Engineer: The target is a bacterial DUF4258 domain-containing protein, possibly just one domain of it: MHELNPEAAATFIRDILTDRHRGSISFTKHARKQMALRGYTTQDVIHILGSGMVMDKDLKPNGQLHCRVEGRDLDGDMGIVVTAILDESRLLVITVLGGT

The starting nanobody is: QVQLVESGGGSAQPGGSLRLSCAVSGSLFNIFSVGWFRQAPGKQRELVARIYSADGITNYADSVKGRFTISRDNGWNTVYLQSNSLKPEDSAVYYCNVLKFNYEELTLIDYWGQGTQVTVSS

Modelled complex:
């Protein structure tokens, strides 16, 4: 993949989420606080990441790619997950937003 | 920044129709949703209809389902609310709303129009 367009980034994220041997997802302290405020479980976040659309990407100076993913939670409400792609097998959830 | 200007309000008879329009100008970057809210005297502002940018899916308040239709043009420069089978309880000031994602603060920011009055006679 020579250029990571939004569709390719979404596929990359889904591949990490479904890789039972090497895939991992972690959450910043801030993300967990925002999840609690919103009533989001880990499963809601995974659902958004696995079925949502990458709306924007930001390549940070440290080489991390941050993606804004918008999708439906398990209740069908639209939400936002901002995740860093740390490498081919690791995601770090930075924050969650949106919804009621 | 985004500026919103509503039009198409006015008076209607029960059972009548009005088409509200919202002209959206400025940056269309990072739009999360566009929609319509309304506020009647003595009541809180309530959601009427919303379109999400990510999947184009629409949501409606139960009180307007089947009667109101939200739509937009291809460029998101205009958002419409086709309001059919109007009832006196639909009387309110209708506000266009845009929610944008602010990447620097990781927050959602509301933008509101000035509102347009809809009055349905009893």
């Amino acid at each position: 993949m020579h250029e990571l367009n939004p569709e390719a980034a979404a596929t990359f994220i889904r591949d990490i989420l479904t890789d039972r041997h090497r895939g991992s997802i972690s959450f910043t302290k801030h993300a967990r606080k925002q999840m609690a405020l919103r009533g989001y479980t880990t499963q809601d976040v995974i659902h958004i990441l696995g079925s949502g659309m990458v709306m924007d990407k930001d390549l940070k100076p440290n080489g991390q790619l941050h993606c804004r993913v918008e999708g439906r939670d398990l209740d069908g409400d639209m939400g936002i997950v901002v995740t860093a792609i740390l490498d081919e097998s690791r995601l770090l959830v930075i924050t969650v937003l949106g919804g009621t | 920044q985004v500026q919103l200007v509503e039009s198409g309000g006015g008076s209607a008879q029960p059972g009548g129709s009005l088409r509200l329009s919202c002209a959206v100008s400025g940056s269309l970057f990072n739009i999360f949703s566009v929609g319509w809210f309304r506020q009647a005297p003595g009541k809180q502002r309530e959601l009427v209809a919303r379109i999400y940018s990510a999947d184009g899916i629409t949501n409606y308040a139960d009180s307007v389902k089947g009667r109101f239709t939200i739509s937009r043009d291809n460029g998101w420069n205009t958002v419409y609310l086709q309001s059919n089978s109007l009832k006196p309880e639909d009387s309110a000031v209708y506000y266009c709303n845009v929610l944008k994602f602010n990447y620097e603060e990781l927050t959602l920011i509301d933008y509101w129009g000035q509102g347009t009055q809809v009055t349905v006679s009893s």

Where do they meet?

Analyst: On the target's strands, where hydrophobic M55, M78, I80, V82 and L97 lie among charged D56, R68, E70 and R72. All three nanobody CDRs take part. Numbering is sequential along each chain, with no antibody scheme. Every structure and outcome here is computed, not measured.

Engineer: Take A54P with I57T, in CDR2. A54 rests against the target's M55 and M78, and I57 against its R72.

Analyst: Predicted affinity is far lower, and the mutant has no reliable placement. Proline may distort the loop, but this pair cannot separate the two substitutions.

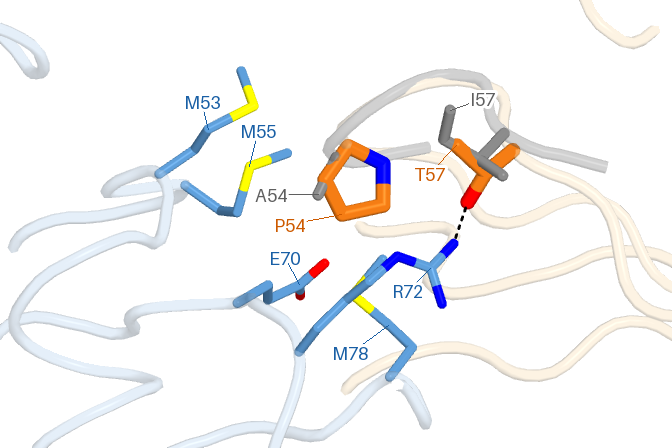
A54P and I57T near target M55, R72 and M78, with old side chains gray, new ones orange and target residues blue. Here and below, any dashes link polar atoms that lie close in one sampled model; some don't hold up in repeat predictions, and the text doesn't count them.

Engineer: What about F101A with Y103D, in CDR3? F101 contacts target R68, V82 and L97, while Y103 meets target D56.

Analyst: The predicted effect is strongly negative, leaving the binding geometry uncertain. Alanine gives up a large hydrophobic surface, and aspartate could repel D56. Either might be responsible.

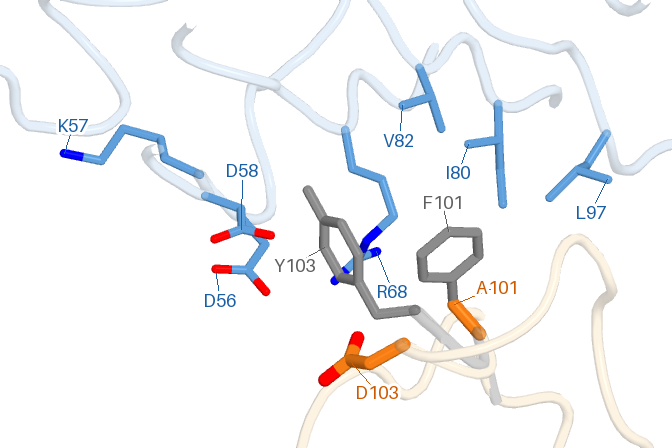
F101A and Y103D overlaid on the earlier pose, near target D56, R68, V82 and L97.

Engineer: And A54P alone, beside the target's M55 and M78?

Analyst: Again predicted affinity is much lower, with no dependable pose, so proline does harm without I57T. It restricts the backbone and removes an amide hydrogen, which this loop probably cannot accommodate.

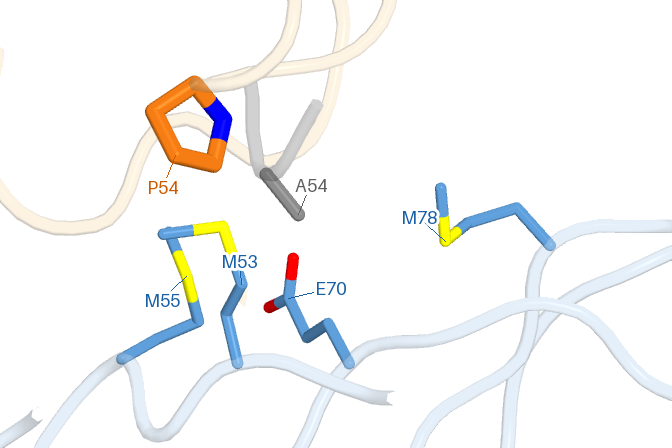
A54P overlaid on the earlier pose, near target M55 and M78.

Engineer: Next come N59D and L106G. N59 only grazes target R72, and L106 leans on target T95.

Analyst: The predicted effect is negative, and the new contacts are unclear. Glycine may sacrifice packing and loosen CDR3, though the added charge could also matter.

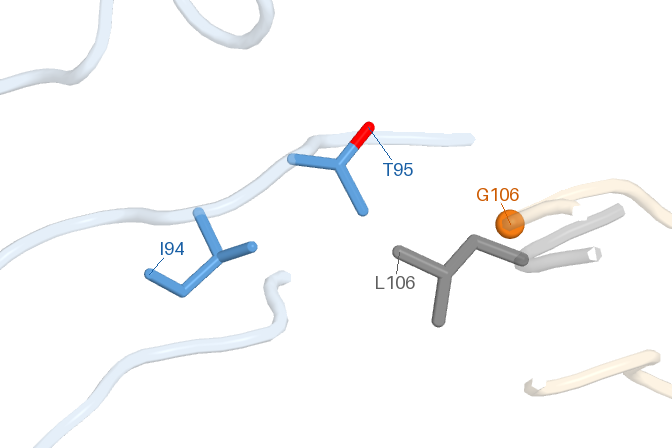
L106G near target I94 and T95.

Engineer: How does F101N fare, replacing the ring against target R68, V82 and L97?

Analyst: Its predicted affinity is lower, without a trustworthy pose. A small polar amide is probably a poor cover for valine and leucine.

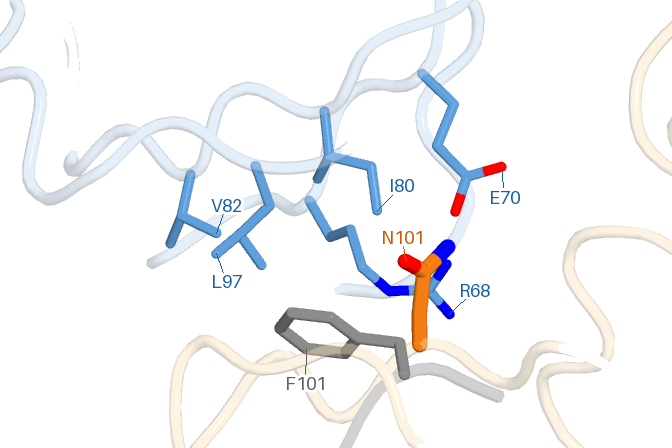
F101N overlaid on the earlier pose, near target R68, V82 and L97.

Engineer: Suppose F101H goes into that patch, and I57A shortens the side chain touching target R72.

Analyst: That has a large negative predicted effect, and the complex is unresolved. Histidine keeps a ring, but a smaller, more polar one. That may suit the patch badly, although I57A clouds the comparison.

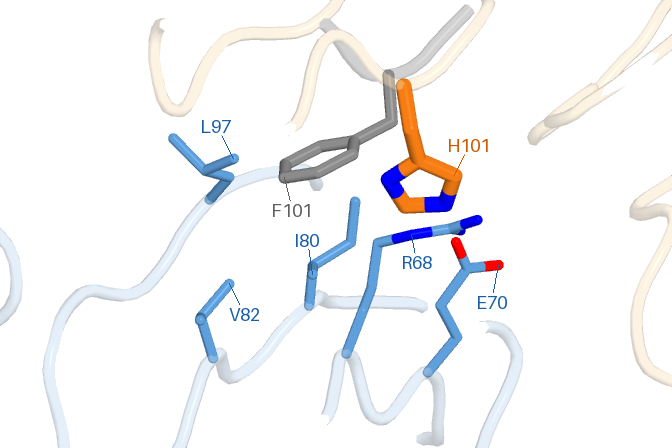
F101H overlaid on the earlier pose, near target R68, V82 and L97.

Engineer: L108 in CDR3 lies against the target's I80. What does L108E do?

Analyst: Predicted affinity is far lower, with no settled arrangement. A carboxylate pressed against isoleucine would likely lose water without gaining a charge partner.

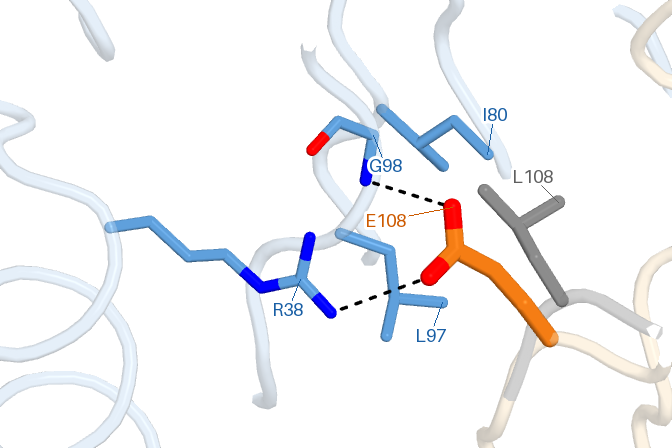
L108E near target I80, L97 and G98.

Engineer: F101Y adds a hydroxyl to the ring contacting target R68, V82 and L97.

Analyst: The predicted effect is negative, and the placement is doubtful. Aromaticity alone seems insufficient: the hydroxyl may lack room or a hydrogen-bond partner.

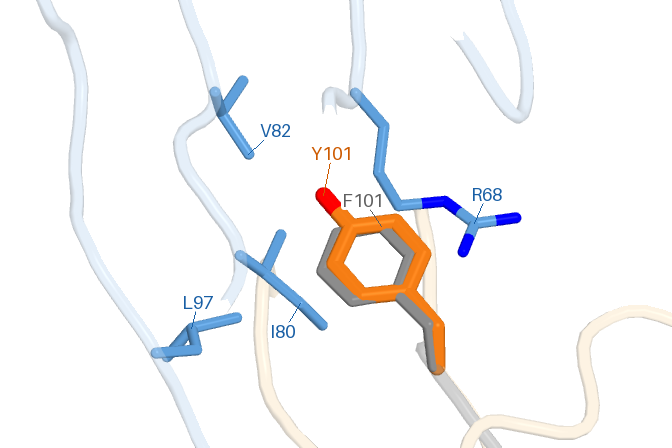
F101Y near target R68, I80, V82 and L97.

Engineer: And F101R, facing those same target residues?

Analyst: Much lower predicted affinity, and no credible pose. Arginine would bring charge onto a hydrophobic patch and beside the target's own R68, so burial and repulsion are both plausible costs.

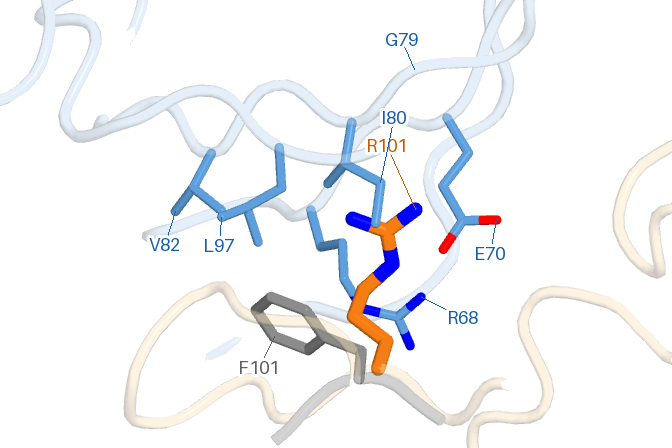
F101R overlaid on the earlier pose, near target R68, E70, V82 and L97.

Engineer: In CDR1, F32 sits against target E70, M78 and I80. What happens with F32H?

Analyst: The predicted effect is strongly negative, and its contacts cannot be trusted. Methionine and isoleucine presumably prefer the fully nonpolar ring, despite the nearby glutamate.

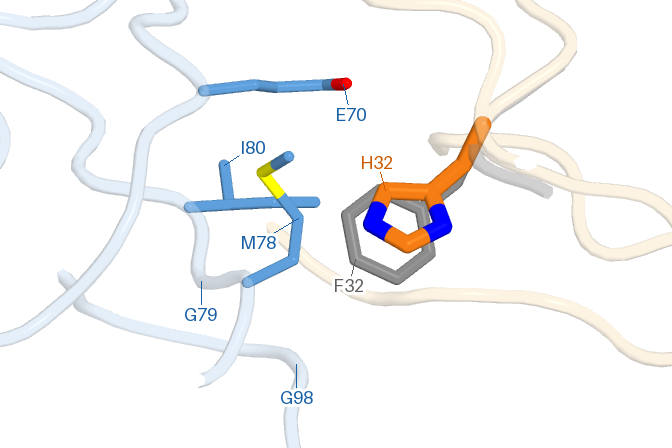
F32H overlaid on the earlier pose, near target E70, M78 and I80.

Engineer: Now I57G with N102D. I57 touches target R72, while N102 has no consistent contact with the target.

Analyst: Predicted affinity is higher, and this mutant becomes the incumbent. G57 only brushes R72, and D102 still has no stable partner, so these contacts do not explain the gain. Glycine might relax CDR2, or aspartate might improve the charge balance, but neither is tested alone.

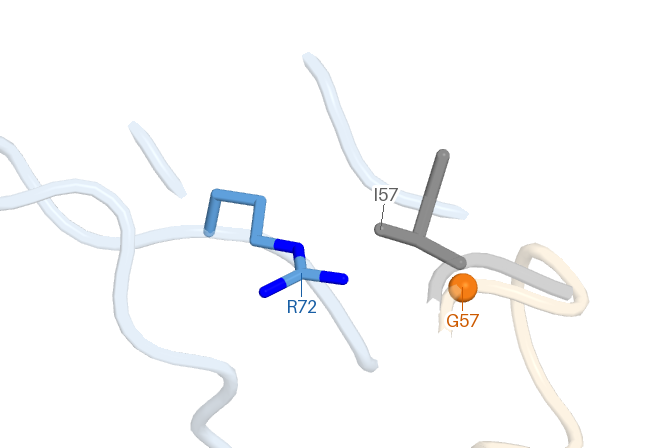
I57G near target R72.

Engineer: On that background, consider L106M and L108V, whose leucines meet target T95 and I80, respectively.

Analyst: Against the incumbent, the predicted effect is negative. M106 contacts target V82 instead of T95, while V108 only skims target I80, L97 and G98. Valine may be too short, though the shift at 106 could contribute.

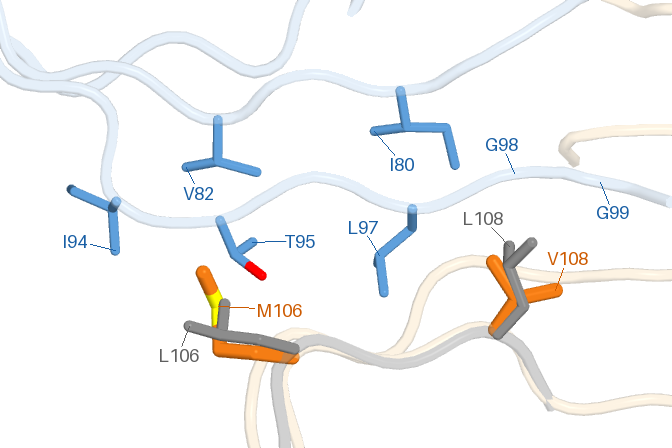
L106M and L108V near target I80, V82, T95, L97 and G98.

Engineer: What of N30Y with L108F? N30 lies against target R68 and hydrogen-bonds to it, and L108 contacts target I80.

Analyst: Predicted affinity is far lower, with the docking left uncertain. Tyrosine may forfeit the hydrogen bond, and either ring could crowd the interface.

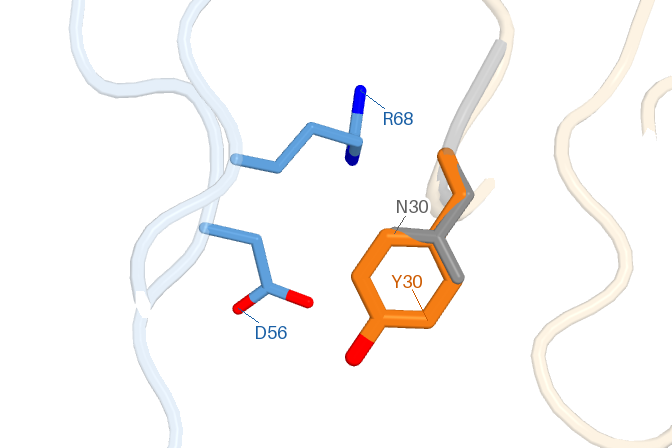
N30Y overlaid on the earlier pose, near target D56 and R68.

Engineer: Then R50W with F101V. R50 makes glancing contact with target G99 and T100, and F101 covers target R68, V82 and L97.

Analyst: A large negative predicted effect, with no firm pose. Valine is hydrophobic but may not span the patch, and bulky tryptophan could cause trouble of its own.

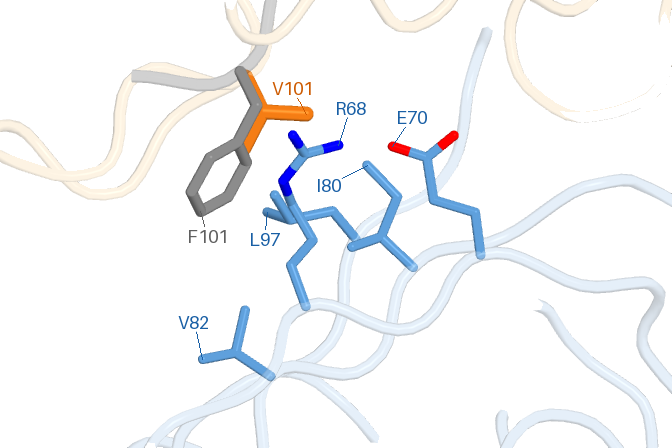
F101V overlaid on the earlier pose, near target R68, V82 and L97.

Engineer: In the incumbent, Y103 rests on target D56 and hydrogen-bonds to it. What about Y103K?

Analyst: The predicted effect is positive, making this the new incumbent. K103 forms a salt bridge with D56, and the nanobody's L108 gains contact with target L97. Complementary charge is the likely reason, perhaps helped by CDR3 settling more closely.

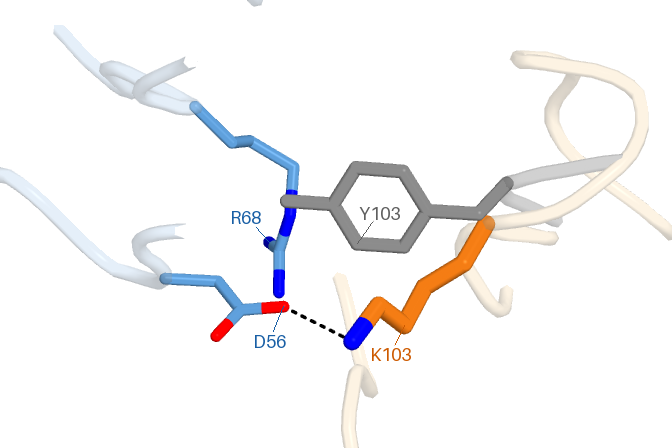
Y103K near target D56 and R68.

Engineer: From there, take F32L with L106V. F32 now touches target G99 as well as E70, M78 and I80, and L106 meets target T95.

Analyst: Predicted affinity is much lower, and no placement is convincing. Both side chains stay hydrophobic but shrink, so lost reach or shape at either position may be the cause.

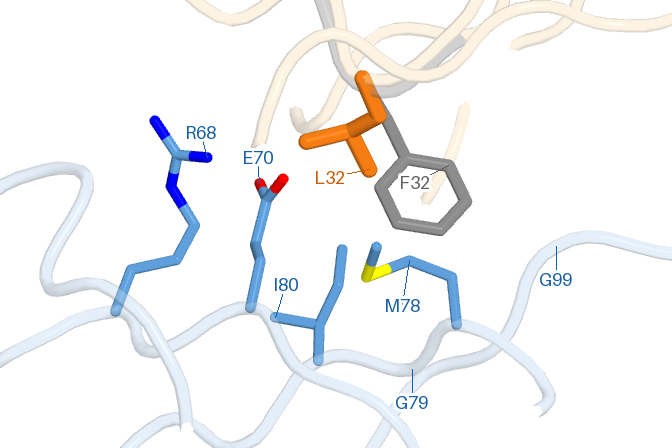
F32L overlaid on the earlier pose, near target E70, M78, I80 and G99.

Engineer: And F32Y alone, against target E70, M78, I80 and G99?

Analyst: Its predicted effect is strongly negative, with unreliable geometry. Together with histidine and leucine, this suggests a snug site that favors phenylalanine's shape and lack of polar groups.

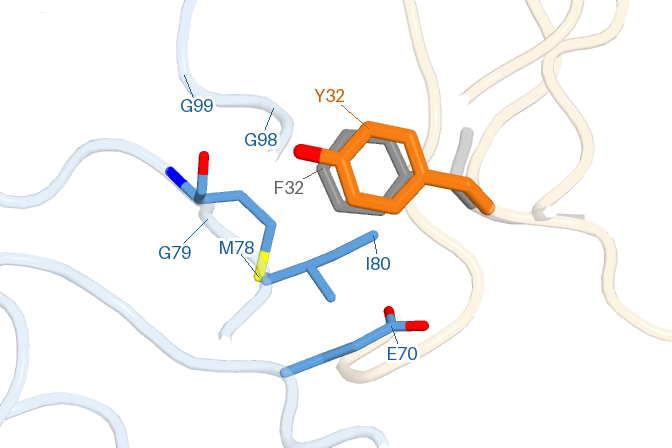
F32Y near target E70, M78, I80 and G99.

Engineer: What about D55V with G57E? The nanobody's D55 forms a salt bridge with target R72 and contacts target M78, while G57 just grazes R72.

Analyst: Predicted affinity is far lower. V55 contacts target M53 instead, and E57 takes over the R72 salt bridge, lying against R72 and M78. Meanwhile, the nanobody's F32 loses target G99, and its A54 loses target M78. Moving the acid may disturb the surrounding packing, though neither substitution is isolated.

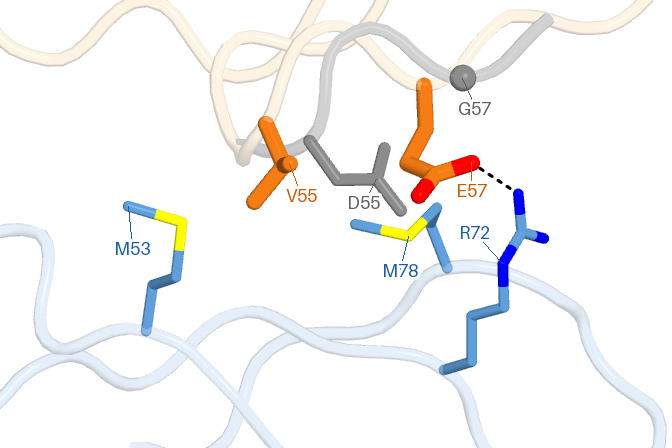
D55V and G57E near target M53, R72 and M78.

Engineer: Which design comes out best overall?

Analyst: The one carrying I57G, N102D and Y103K: QVQLVESGGGSAQPGGSLRLSCAVSGSLFNIFSVGWFRQAPGKQRELVARIYSADGGTNYADSVKGRFTISRDNGWNTVYLQSNSLKPEDSAVYYCNVLKFDKEELTLIDYWGQGTQVTVSS

Its predicted affinity is far higher than the starting nanobody's, with moderate confidence in the modelled interface.

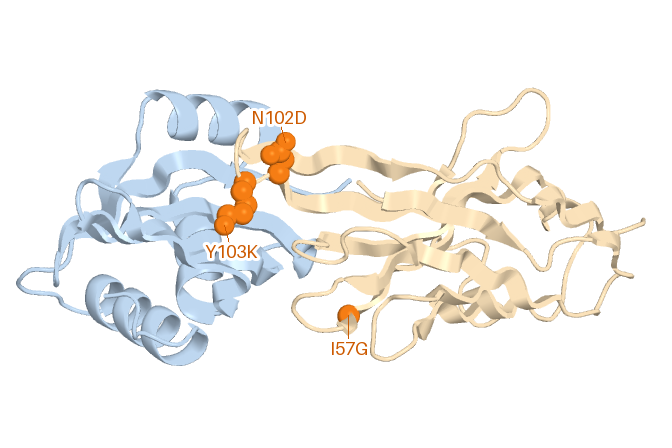
The final complex, with the target pale blue, the nanobody pale orange and side chains differing from the start as orange spheres.

Engineer: So what does this target want from a binder?

Analyst: The predictions favor a closely fitted hydrophobic core with polar partners around it. On the nanobody, that means F32 against target E70, M78, I80 and G99, and F101 against target R68, V82 and L97. L108 covers target I80 and L97, L106 meets target T95, and Y52 and A54 contact target M78.

Around that core, they favor the nanobody's K103 opposite target D56, its D55 opposite target R72, and its N30 hydrogen-bonded to target R68. Evidence for D55, N30 and L106 comes only from double mutants, and G57 and D102 are supported only as a pair.

On the nanobody, they argue against proline at 54, an acid at 108, and every tested replacement for F32 or F101, even tyrosine.